# An antibody Fv against a bacterial four helix bundle protein

An arginine near the start of a helix is the most distinctive residue of this site on a bacterial four helix bundle protein. In the starting complex, it meets aspartates from the antibody's light chain (LC) and aromatic rings from its heavy chain (HC). Beside it lies a hydrophobic helical surface, covered by the HC loops. All structures and binding changes described here are computational predictions, not experimental observations.

Target sequence: MKELSFGFALRVVKLCRFLEKEKKEYVLSRQLLKSGTAIGALIREAQQAESRADFIHKLSIALKEAHETEYWIDLLYQSQLIEKKGYESIKSTKNRRDNG

Starting Fv: VH: QVQLVQSGAEVKKPGSSVKVSCKASGGSTEEDFIHWVRQAPGQGLEWMGIILPAFLEKFYNQRFKGRVTITADESTSTAYMELSSLRSEDTAVYYCARQDLFSDDEPQLSVWGQGTLVTVSS VL: DIVMTQTPLSLSVTPGQPASISCRSSQSFLSKKRDTSVHWYLQKPGQSPQLLIYEVKSKASGVPDRFSGSGSGTDFTLKISRVEAEDVGVYYCMQDLGYFDTFGQGTKLEIK

Here is the predicted structure of the unmutated complex.
């Protein structure tokens, strides 16, 4: 799980660099970077939990960050700042989150 | 509304393993925690562990000393609990239960499976 | 481990009369972050457990008004103002403050 979250974070970083260099988009890119890299950090923190309640809390925050990341990716696609092919690629590598 | 349906009763020999399934129907549980709780005959409830299927992250009751393994399969909306190195005192009804952390009203185990009787006998 | 001790372990009540079940923890819940980490479940005969009360006093969805919870520190109480035939079963308190969850040993409620 930790390895999957880090791989997703790396793909988020690459997308953010593309948005900044090729599309000159810095606002949404910063938001995506923050939320997309927070997921792995929070999962790593949950692995160090000292109680069930702390474990649940950390993973609940990670889940909220994953929802936010999905929102930014969807917004970038609907705003035509990333193409469908890139959109589908990054959504398929998002940790085990899907639309249900 | 989500319902949890568990696999059927099993009879096992000491030293073997058992794997109990818990299938969600009527909705997705990927954003819900799934807990496992057991109940030995004539005794109370004992918490075994938890999984968040969205990340496959787990937290175990260490009293089982690594004998319990909890997993999930996204494609079938099913969680599993495997208990290894079975002993006669592991004879119990095993329950799965759902916790929806985003519910304002019920942040506790509000949906339970029907239970699975596991009998360990020589 | 936090031990939850219920009293009584068995209770026989005439329909329409009140019932009260106590749950005492081996550790105080007076930490300022998790002082409401006590919950109540009912297991009716032949059924899975069902949530009755969460966070000491909050009723779960569909739970009748005759059920109420109270308590703090180490002492927690479930009350039924007027017992009905459908209330038969085993009542468990549970804590989720400690390293892992623990349940009380259960209180069997019967109708006289």
């Amino acid at each position: 799980m930790k390895e999957l979250s880090f791989g997703f974070a790396l793909r988020v970083v690459k997308l953010c660099r593309f948005l900044e260099k090729e599309k000159k988009e810095y606002v949404l890119s910063r938001q995506l970077l923050k939320s997309g890299t927070a997921i792995g950090a929070l999962i790593r923190e949950a692995q160090q939990a000292e109680s069930r309640a702390d474990f649940i809390h950390k993973l609940s925050i990670a889940l909220k960050e994953a929802h936010e990341t999905e929102y930014w990716i969807d917004l970038l696609y609907q705003s035509q700042l990333i193409e469908k092919k890139g959109y589908e690629s990054i959504k398929s590598t998002k940790n085990r989150r899907d639309n249900g | 509304q989500v319902q949890l349906v568990q696999s059927g009763a099993e009879v096992k020999k000491p030293g073997s393993s058992v794997k109990v399934s818990c299938k969600a129907s009527g909705g997705s549980t990927e954003e819900d925690f799934i807990h496992w709780v057991r109940q030995a005959p004539g005794q109370g409830l004992e918490w075994m562990g938890i999984i968040l299927p969205a990340f496959l992250e787990k937290f175990y009751n260490q009293r089982f000393k690594g004998r319990v393994t909890i997993t999930a399969d996204e494609s079938t909306s099913t969680a599993y609990m495997e208990l290894s190195s079975l002993r006669s005192e592991d004879t119990a009804v095993y329950y799965c239960a759902r916790q929806d952390l985003f519910s304002d009203d019920e942040p506790q185990l509000s949906v339970w499976g029907q239970g699975t009787l596991v009998t360990v006998s020589s | 481990d936090i031990v939850m001790t219920q009293t009584p372990l068995s209770l026989s009540v005439t329909p329409g009369q009140p019932a009260s079940i106590s749950c005492r923890s081996s550790q105080s819940f007076l930490s300022k972050k998790r002082d409401t980490s006590v919950h109540w479940y009912l297991q009716k005969p032949g059924q899975s457990p069902q949530l009755l009360i969460y966070e000491v006093k909050s009723k779960a969805s569909g739970v009748p008004d005759r059920f109420s919870g109270s308590g703090s520190g180490t002492d927690f109480t479930l009350k039924i103002s007027r017992v009905e035939a459908e209330d038969v079963g085993v009542y468990y308190c549970m804590q989720d403050l400690g390293y892992f969850d623990t349940f009380g040993q259960g209180t069997k409620l019967e109708i006289k």

Numbering is sequential along each chain, which makes the arginine target Arg52. Each round is compared with the parent sequence, the best design up to that point.

## 1. LC D96T

LC D96T underperforms badly in silico. Asp96, in CDR-L3, lies against target Arg52 and forms a salt bridge with it. The variant has no reliable modelled pose, but threonine is neutral and branched, so losing the charge pair is a plausible cause.

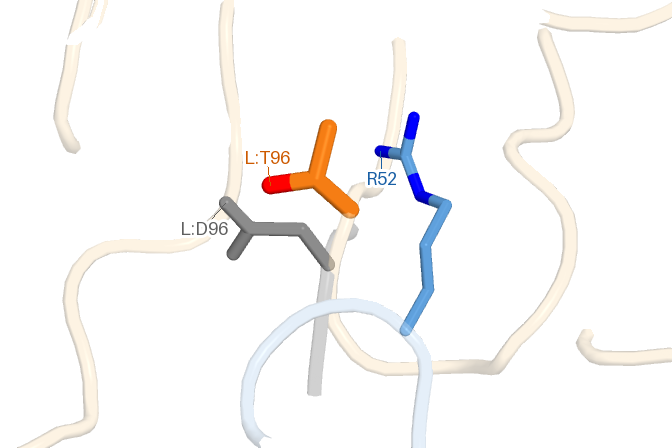
LC D96T beside target Arg52, with the old side chain in gray, the new one in orange and the target in blue. Only one of the repeated predictions is pictured each time, with dashes for its possible hydrogen bonds; the text goes by what most predictions agree on, which may be fewer bonds.

## 2. HC L52F + L56V

For HC L52F + L56V, the predicted effect is strongly negative. In the parent's CDR-H2, Leu52 rests on target Leu59 and Leu56 on target Met1. Phenylalanine might crowd the helix and valine might fall short, but the variant's placement is uncertain and the two effects cannot be separated.

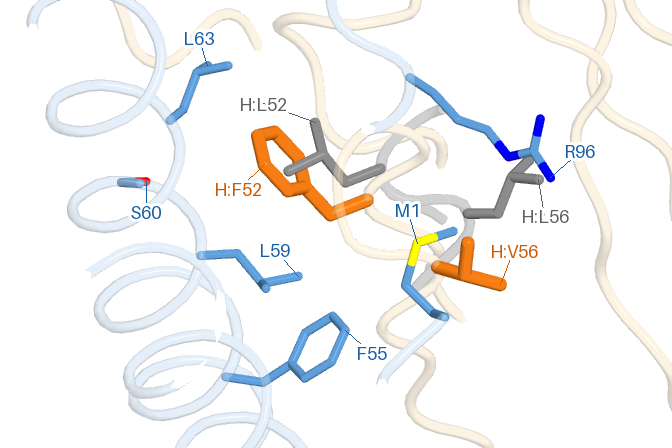
HC L52F + L56V laid onto the parent's pose, near target Met1, Leu59 and Leu63.

## 3. HC L56F

HC L56F is predicted to impair binding severely. A rigid ring replaces the leucine that touches target Met1, and no trustworthy complex emerges. Both side chains are hydrophobic, which suggests a problem of size or shape.

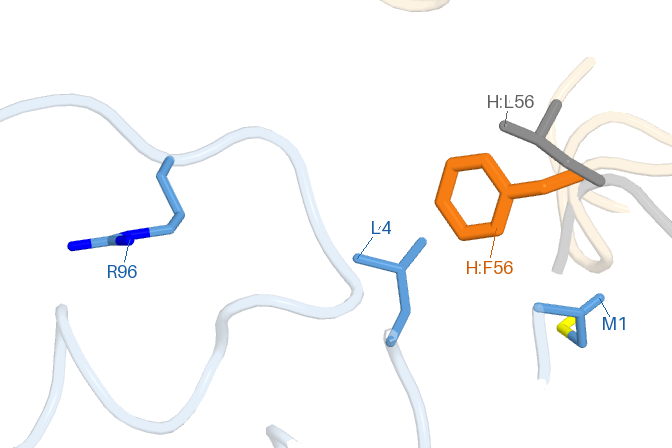
HC L56F with target Met1, Leu4 and Arg96.

## 4. LC D96E

LC D96E comes out far behind in the prediction. Glutamate keeps the charge that pairs with target Arg52 but carries it one carbon farther out. Its contacts cannot be assigned with confidence, though the result suggests that the carboxylate's position matters as well as its charge.

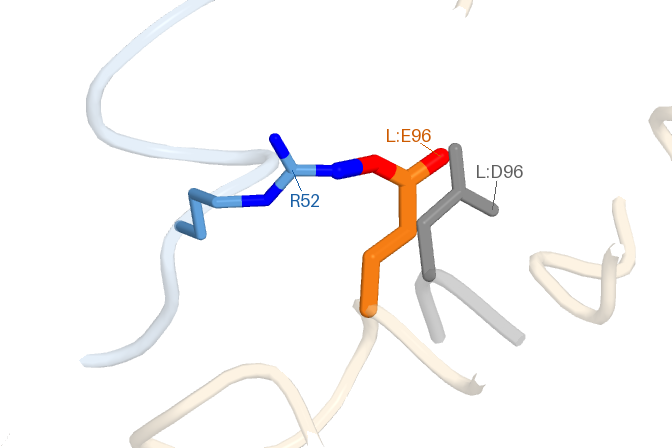
LC D96E next to target Arg52.

## 5. HC E57Y

With HC E57Y, the design underperforms greatly in silico. Although charged, Glu57 of CDR-H2 lies against target Ile43, Phe55 and Leu59. Tyrosine might seem suited to such hydrophobic neighbours, yet the model settles on no dependable arrangement. The ring may be too bulky, or the charge may be useful.

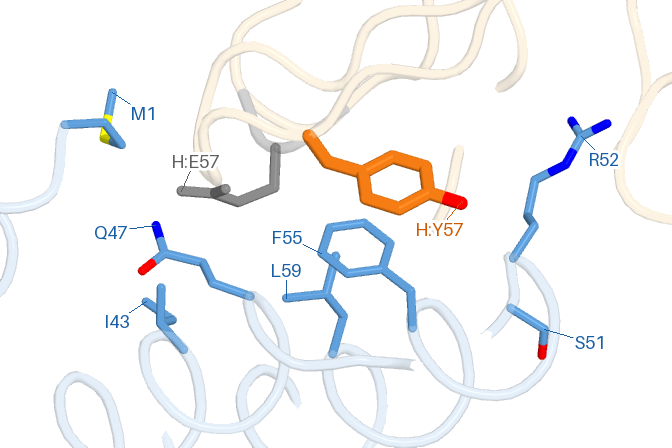
HC E57Y among target Ile43, Gln47, Phe55 and Leu59.

## 6. HC F102L + LC D101N

HC F102L + LC D101N has a large negative predicted effect. One substitution removes the CDR-H3 ring that touches target Leu63, and the other neutralizes a CDR-L3 salt bridge partner of target Arg52. Either or both could be responsible, and there is no credible pose to consult.

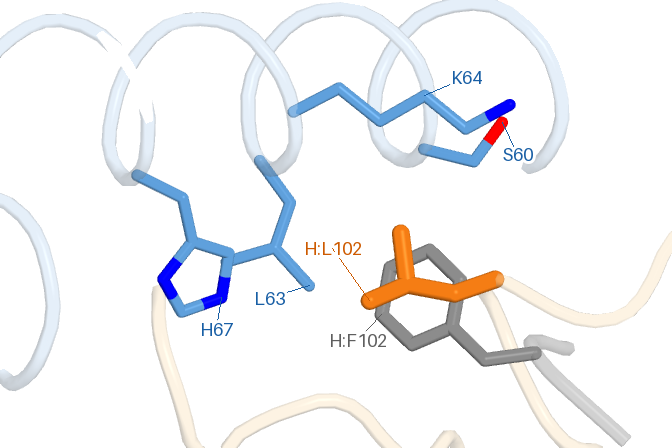
HC F102L with target Ser60, Leu63, Lys64 and His67.

## 7. HC I50T

HC I50T falls well behind in the prediction, so the starting design remains the parent sequence. Ile50, in CDR-H2, sits against target Phe55 and Ile56. The new contacts are uncertain, but a smaller, polar threonine probably covers this nonpolar patch poorly.

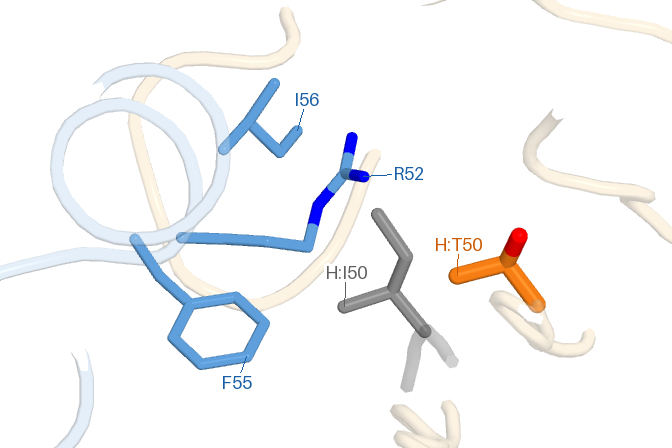
HC I50T facing target Arg52, Phe55 and Ile56.

## 8. HC F55L

HC F55L is predicted to improve binding and enters the parent sequence. The CDR-H2 phenylalanine reaches target Ile39, Ile43, Ala62 and Leu63, of which leucine keeps Ile43 and Leu63. Meanwhile, target Arg52 gains packing from HC Ile50 and loses it from LC Asp101. The smaller side chain may let the Fv settle differently, but the contacts do not clearly explain the gain.

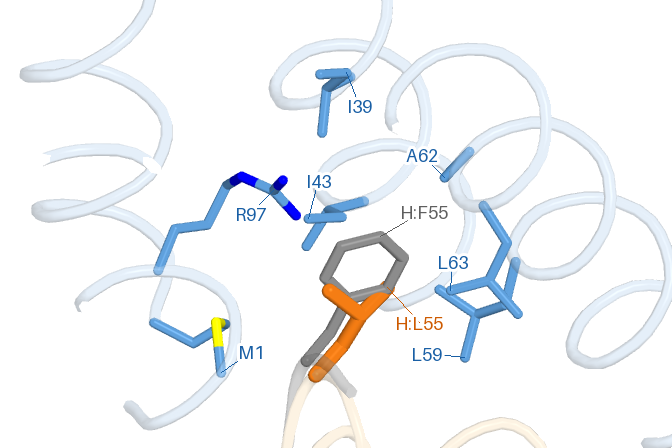
HC F55L with target Ile39, Ile43, Ala62 and Leu63.

## 9. LC D96Q

LC D96Q underperforms the new parent in silico. The salt bridge to target Arg52 disappears, and glutamine instead touches target Ala53 and forms backbone hydrogen bonds with both residues. LC Arg34 picks up target Ala53 and His57, and HC Gln99 meets target Ile56.

However, HC His35 and Ile50 both lose contact with target Arg52, and Ile50 also leaves target Phe55. The new contacts apparently fail to make up for the disturbed setting of the arginine.

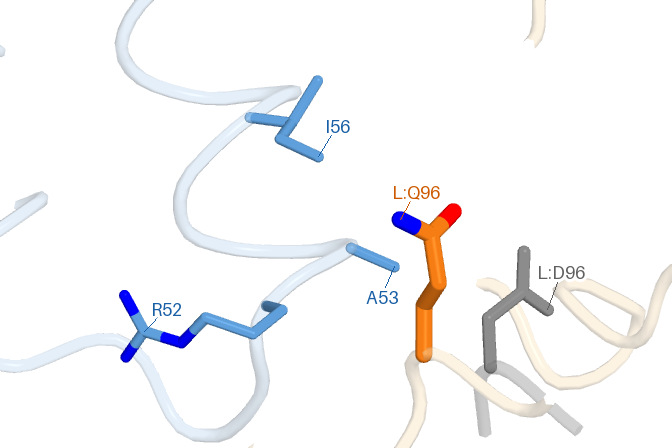
LC D96Q beside target Arg52, Ala53 and Ile56.

## 10. HC Q99H

The predicted effect of HC Q99H is positive, and it is carried forward with F55L. Both glutamine and histidine at this CDR-H3 position only graze target Arg52 and Ile56, so the contacts offer no explanation. The ring might help to shape the loop, but that is conjecture.

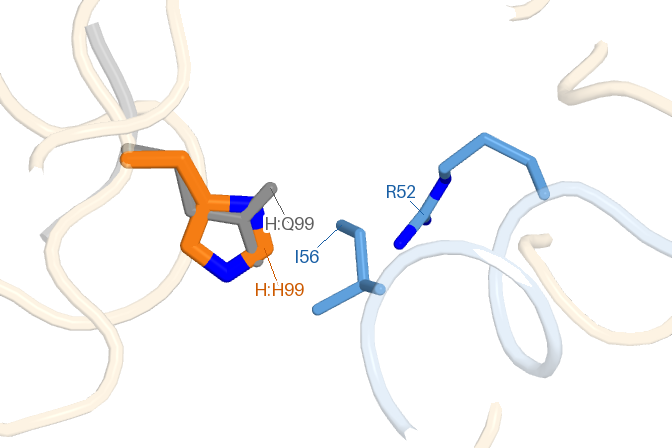
HC Q99H near target Arg52 and Ile56.

## 11. HC F59I

HC F59I is predicted to impair binding sharply. The CDR-H2 ring spans target Ser51, Arg52 and Phe55, whereas isoleucine reaches only the last. The backbone hydrogen bond to target Arg52 moves from LC Tyr99 to LC Gly98, and LC Asp101 regains packing on that arginine. Farther away, HC Glu31 loses its packing against target His67, suggesting that the interface shifts as a whole.

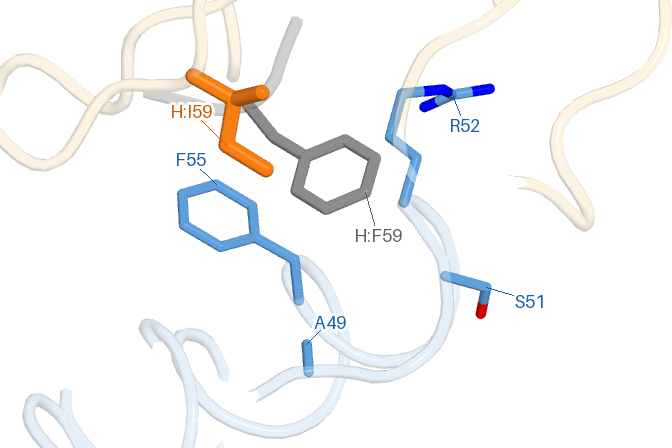
HC F59I with target Ser51, Arg52 and Phe55.

## 12. HC F59G

In the prediction, HC F59G ends up far behind the parent. Glycine gives up the ring's packing and scarcely reaches target Phe55, which also loses contact with HC Glu57. The backbone bond to target Arg52 again passes from LC Tyr99 to LC Gly98. Removing the side chain probably leaves a gap that its neighbours cannot fill.

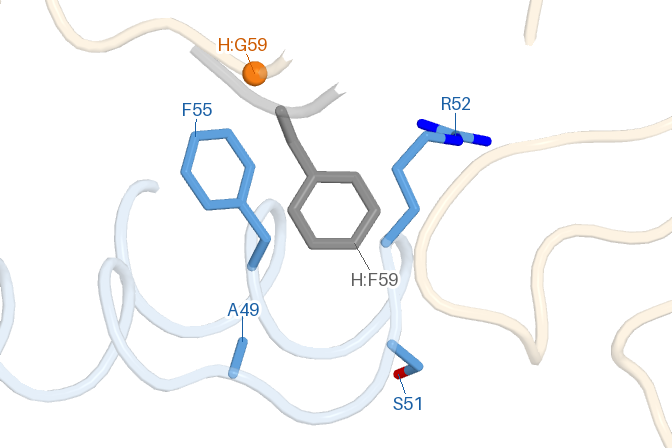
HC F59G near target Ser51, Arg52 and Phe55.

## 13. HC F59M

HC F59M underperforms in silico, though less severely than isoleucine or glycine. Methionine is long enough to retain target Ser51, Arg52 and Phe55, so lost partners do not explain the result. A flexible chain may be an imperfect replacement for a flat aromatic face beside arginine and phenylalanine.

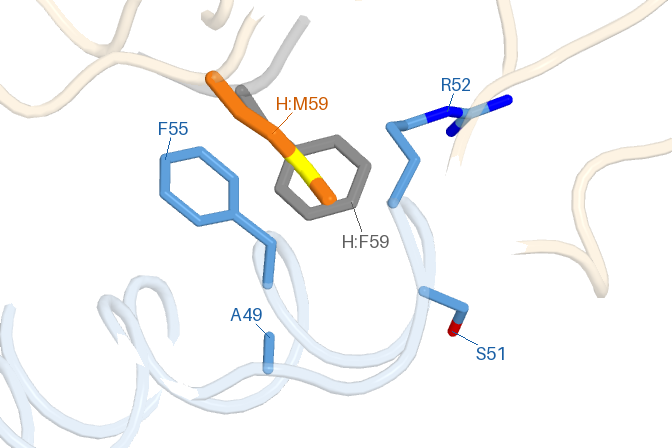
HC F59M beside target Ser51, Arg52 and Phe55.

## 14. HC F59L

HC F59L has a strongly negative predicted effect, and the parent keeps its phenylalanine. Leucine touches target Arg52 and Phe55 but misses Ser51. The arginine gains a backbone hydrogen bond to LC Gly98 while losing contact with HC Ile50. Hydrophobicity alone seems insufficient here without the ring's reach and shape.

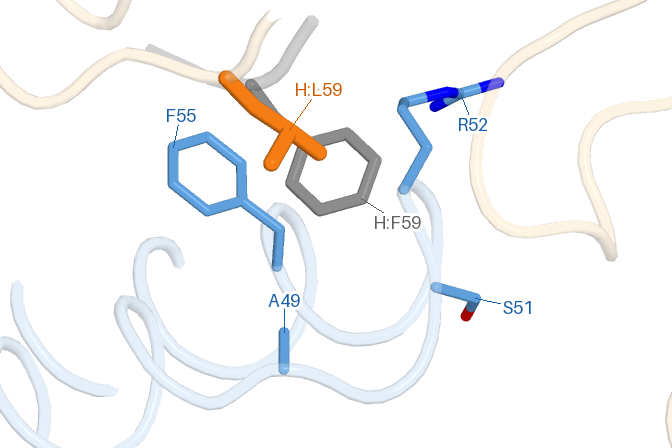
HC F59L facing target Ser51, Arg52 and Phe55.

## 15. HC A54R + L55F

HC A54R + L55F comes out ahead in the prediction, and both substitutions are kept. Ala54 of CDR-H2 merely brushes target Leu63 and residues 97 to 99. Arginine lies against that leucine and forms a salt bridge with target Glu70, a good match for its aliphatic stem and charged tip.

The restored HC Phe55 keeps target Ile43 and Leu63, recovers Ile39 and Ala62, and adds Asn95. Elsewhere, HC Glu57 loses contact with target Met1. Leucine was preferred in round 8, so the arginine may offset a cost of the ring or change how it fits. Neither substitution is tested alone on this parent, so the credit belongs to the pair.

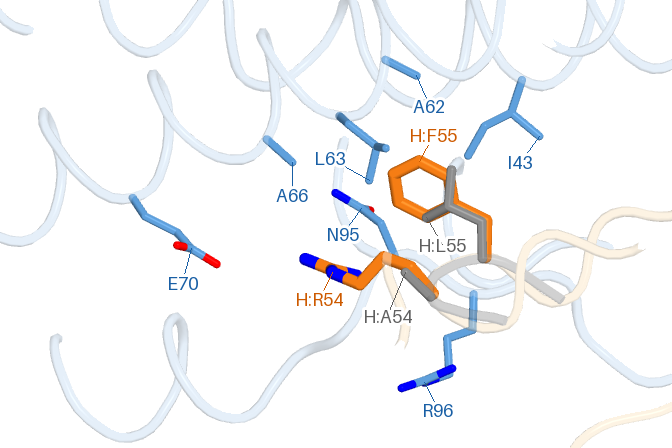
HC A54R + L55F with target Ile43, Leu63, Glu70 and Asn95.

## What the target wants from a binder

The round 15 design is the best overall and far outperforms the start in silico, with a confidently modelled interface. Because HC position 55 returns to phenylalanine, its net change is HC A54R + Q99H.

Final Fv: VH: QVQLVQSGAEVKKPGSSVKVSCKASGGSTEEDFIHWVRQAPGQGLEWMGIILPRFLEKFYNQRFKGRVTITADESTSTAYMELSSLRSEDTAVYYCARHDLFSDDEPQLSVWGQGTLVTVSS VL: DIVMTQTPLSLSVTPGQPASISCRSSQSFLSKKRDTSVHWYLQKPGQSPQLLIYEVKSKASGVPDRFSGSGSGTDFTLKISRVEAEDVGVYYCMQDLGYFDTFGQGTKLEIK

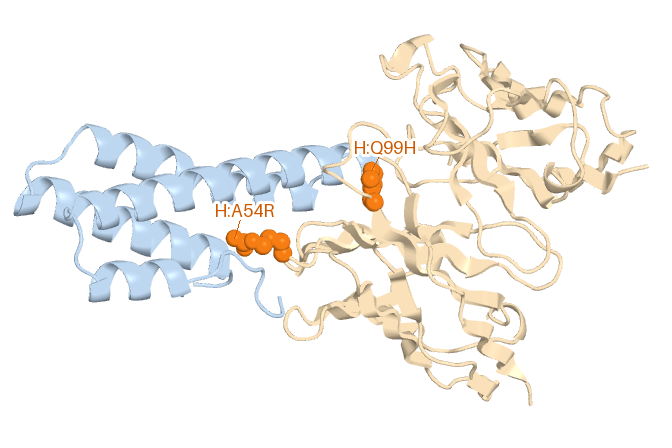
The final complex, with the target in pale blue, the binder in pale orange and side chains that differ from the start as orange spheres.

Around target Arg52, the predictions favor short acidic side chains and an aromatic ring. LC Asp96 and HC Phe59 rank above every replacement tried. LC Asp101 also pairs with the arginine, although its contribution is never isolated.

Over the hydrophobic helical surface, the preferred design places HC Phe33, Ile50, Leu52 and Phe55, with leucine also suitable at 55. Histidine is favored over glutamine at HC 99, for unclear reasons. At the rim, the final model pairs opposite charges: HC Arg54 with target Glu70, HC Glu57 with target Arg97, and HC framework Glu74 with target Lys94 and Arg96.

The predictions disfavor neutralizing or lengthening LC Asp96, removing the ring at HC 59, placing a small polar residue at HC 50, and introducing bulky aromatics at HC 56 or 57.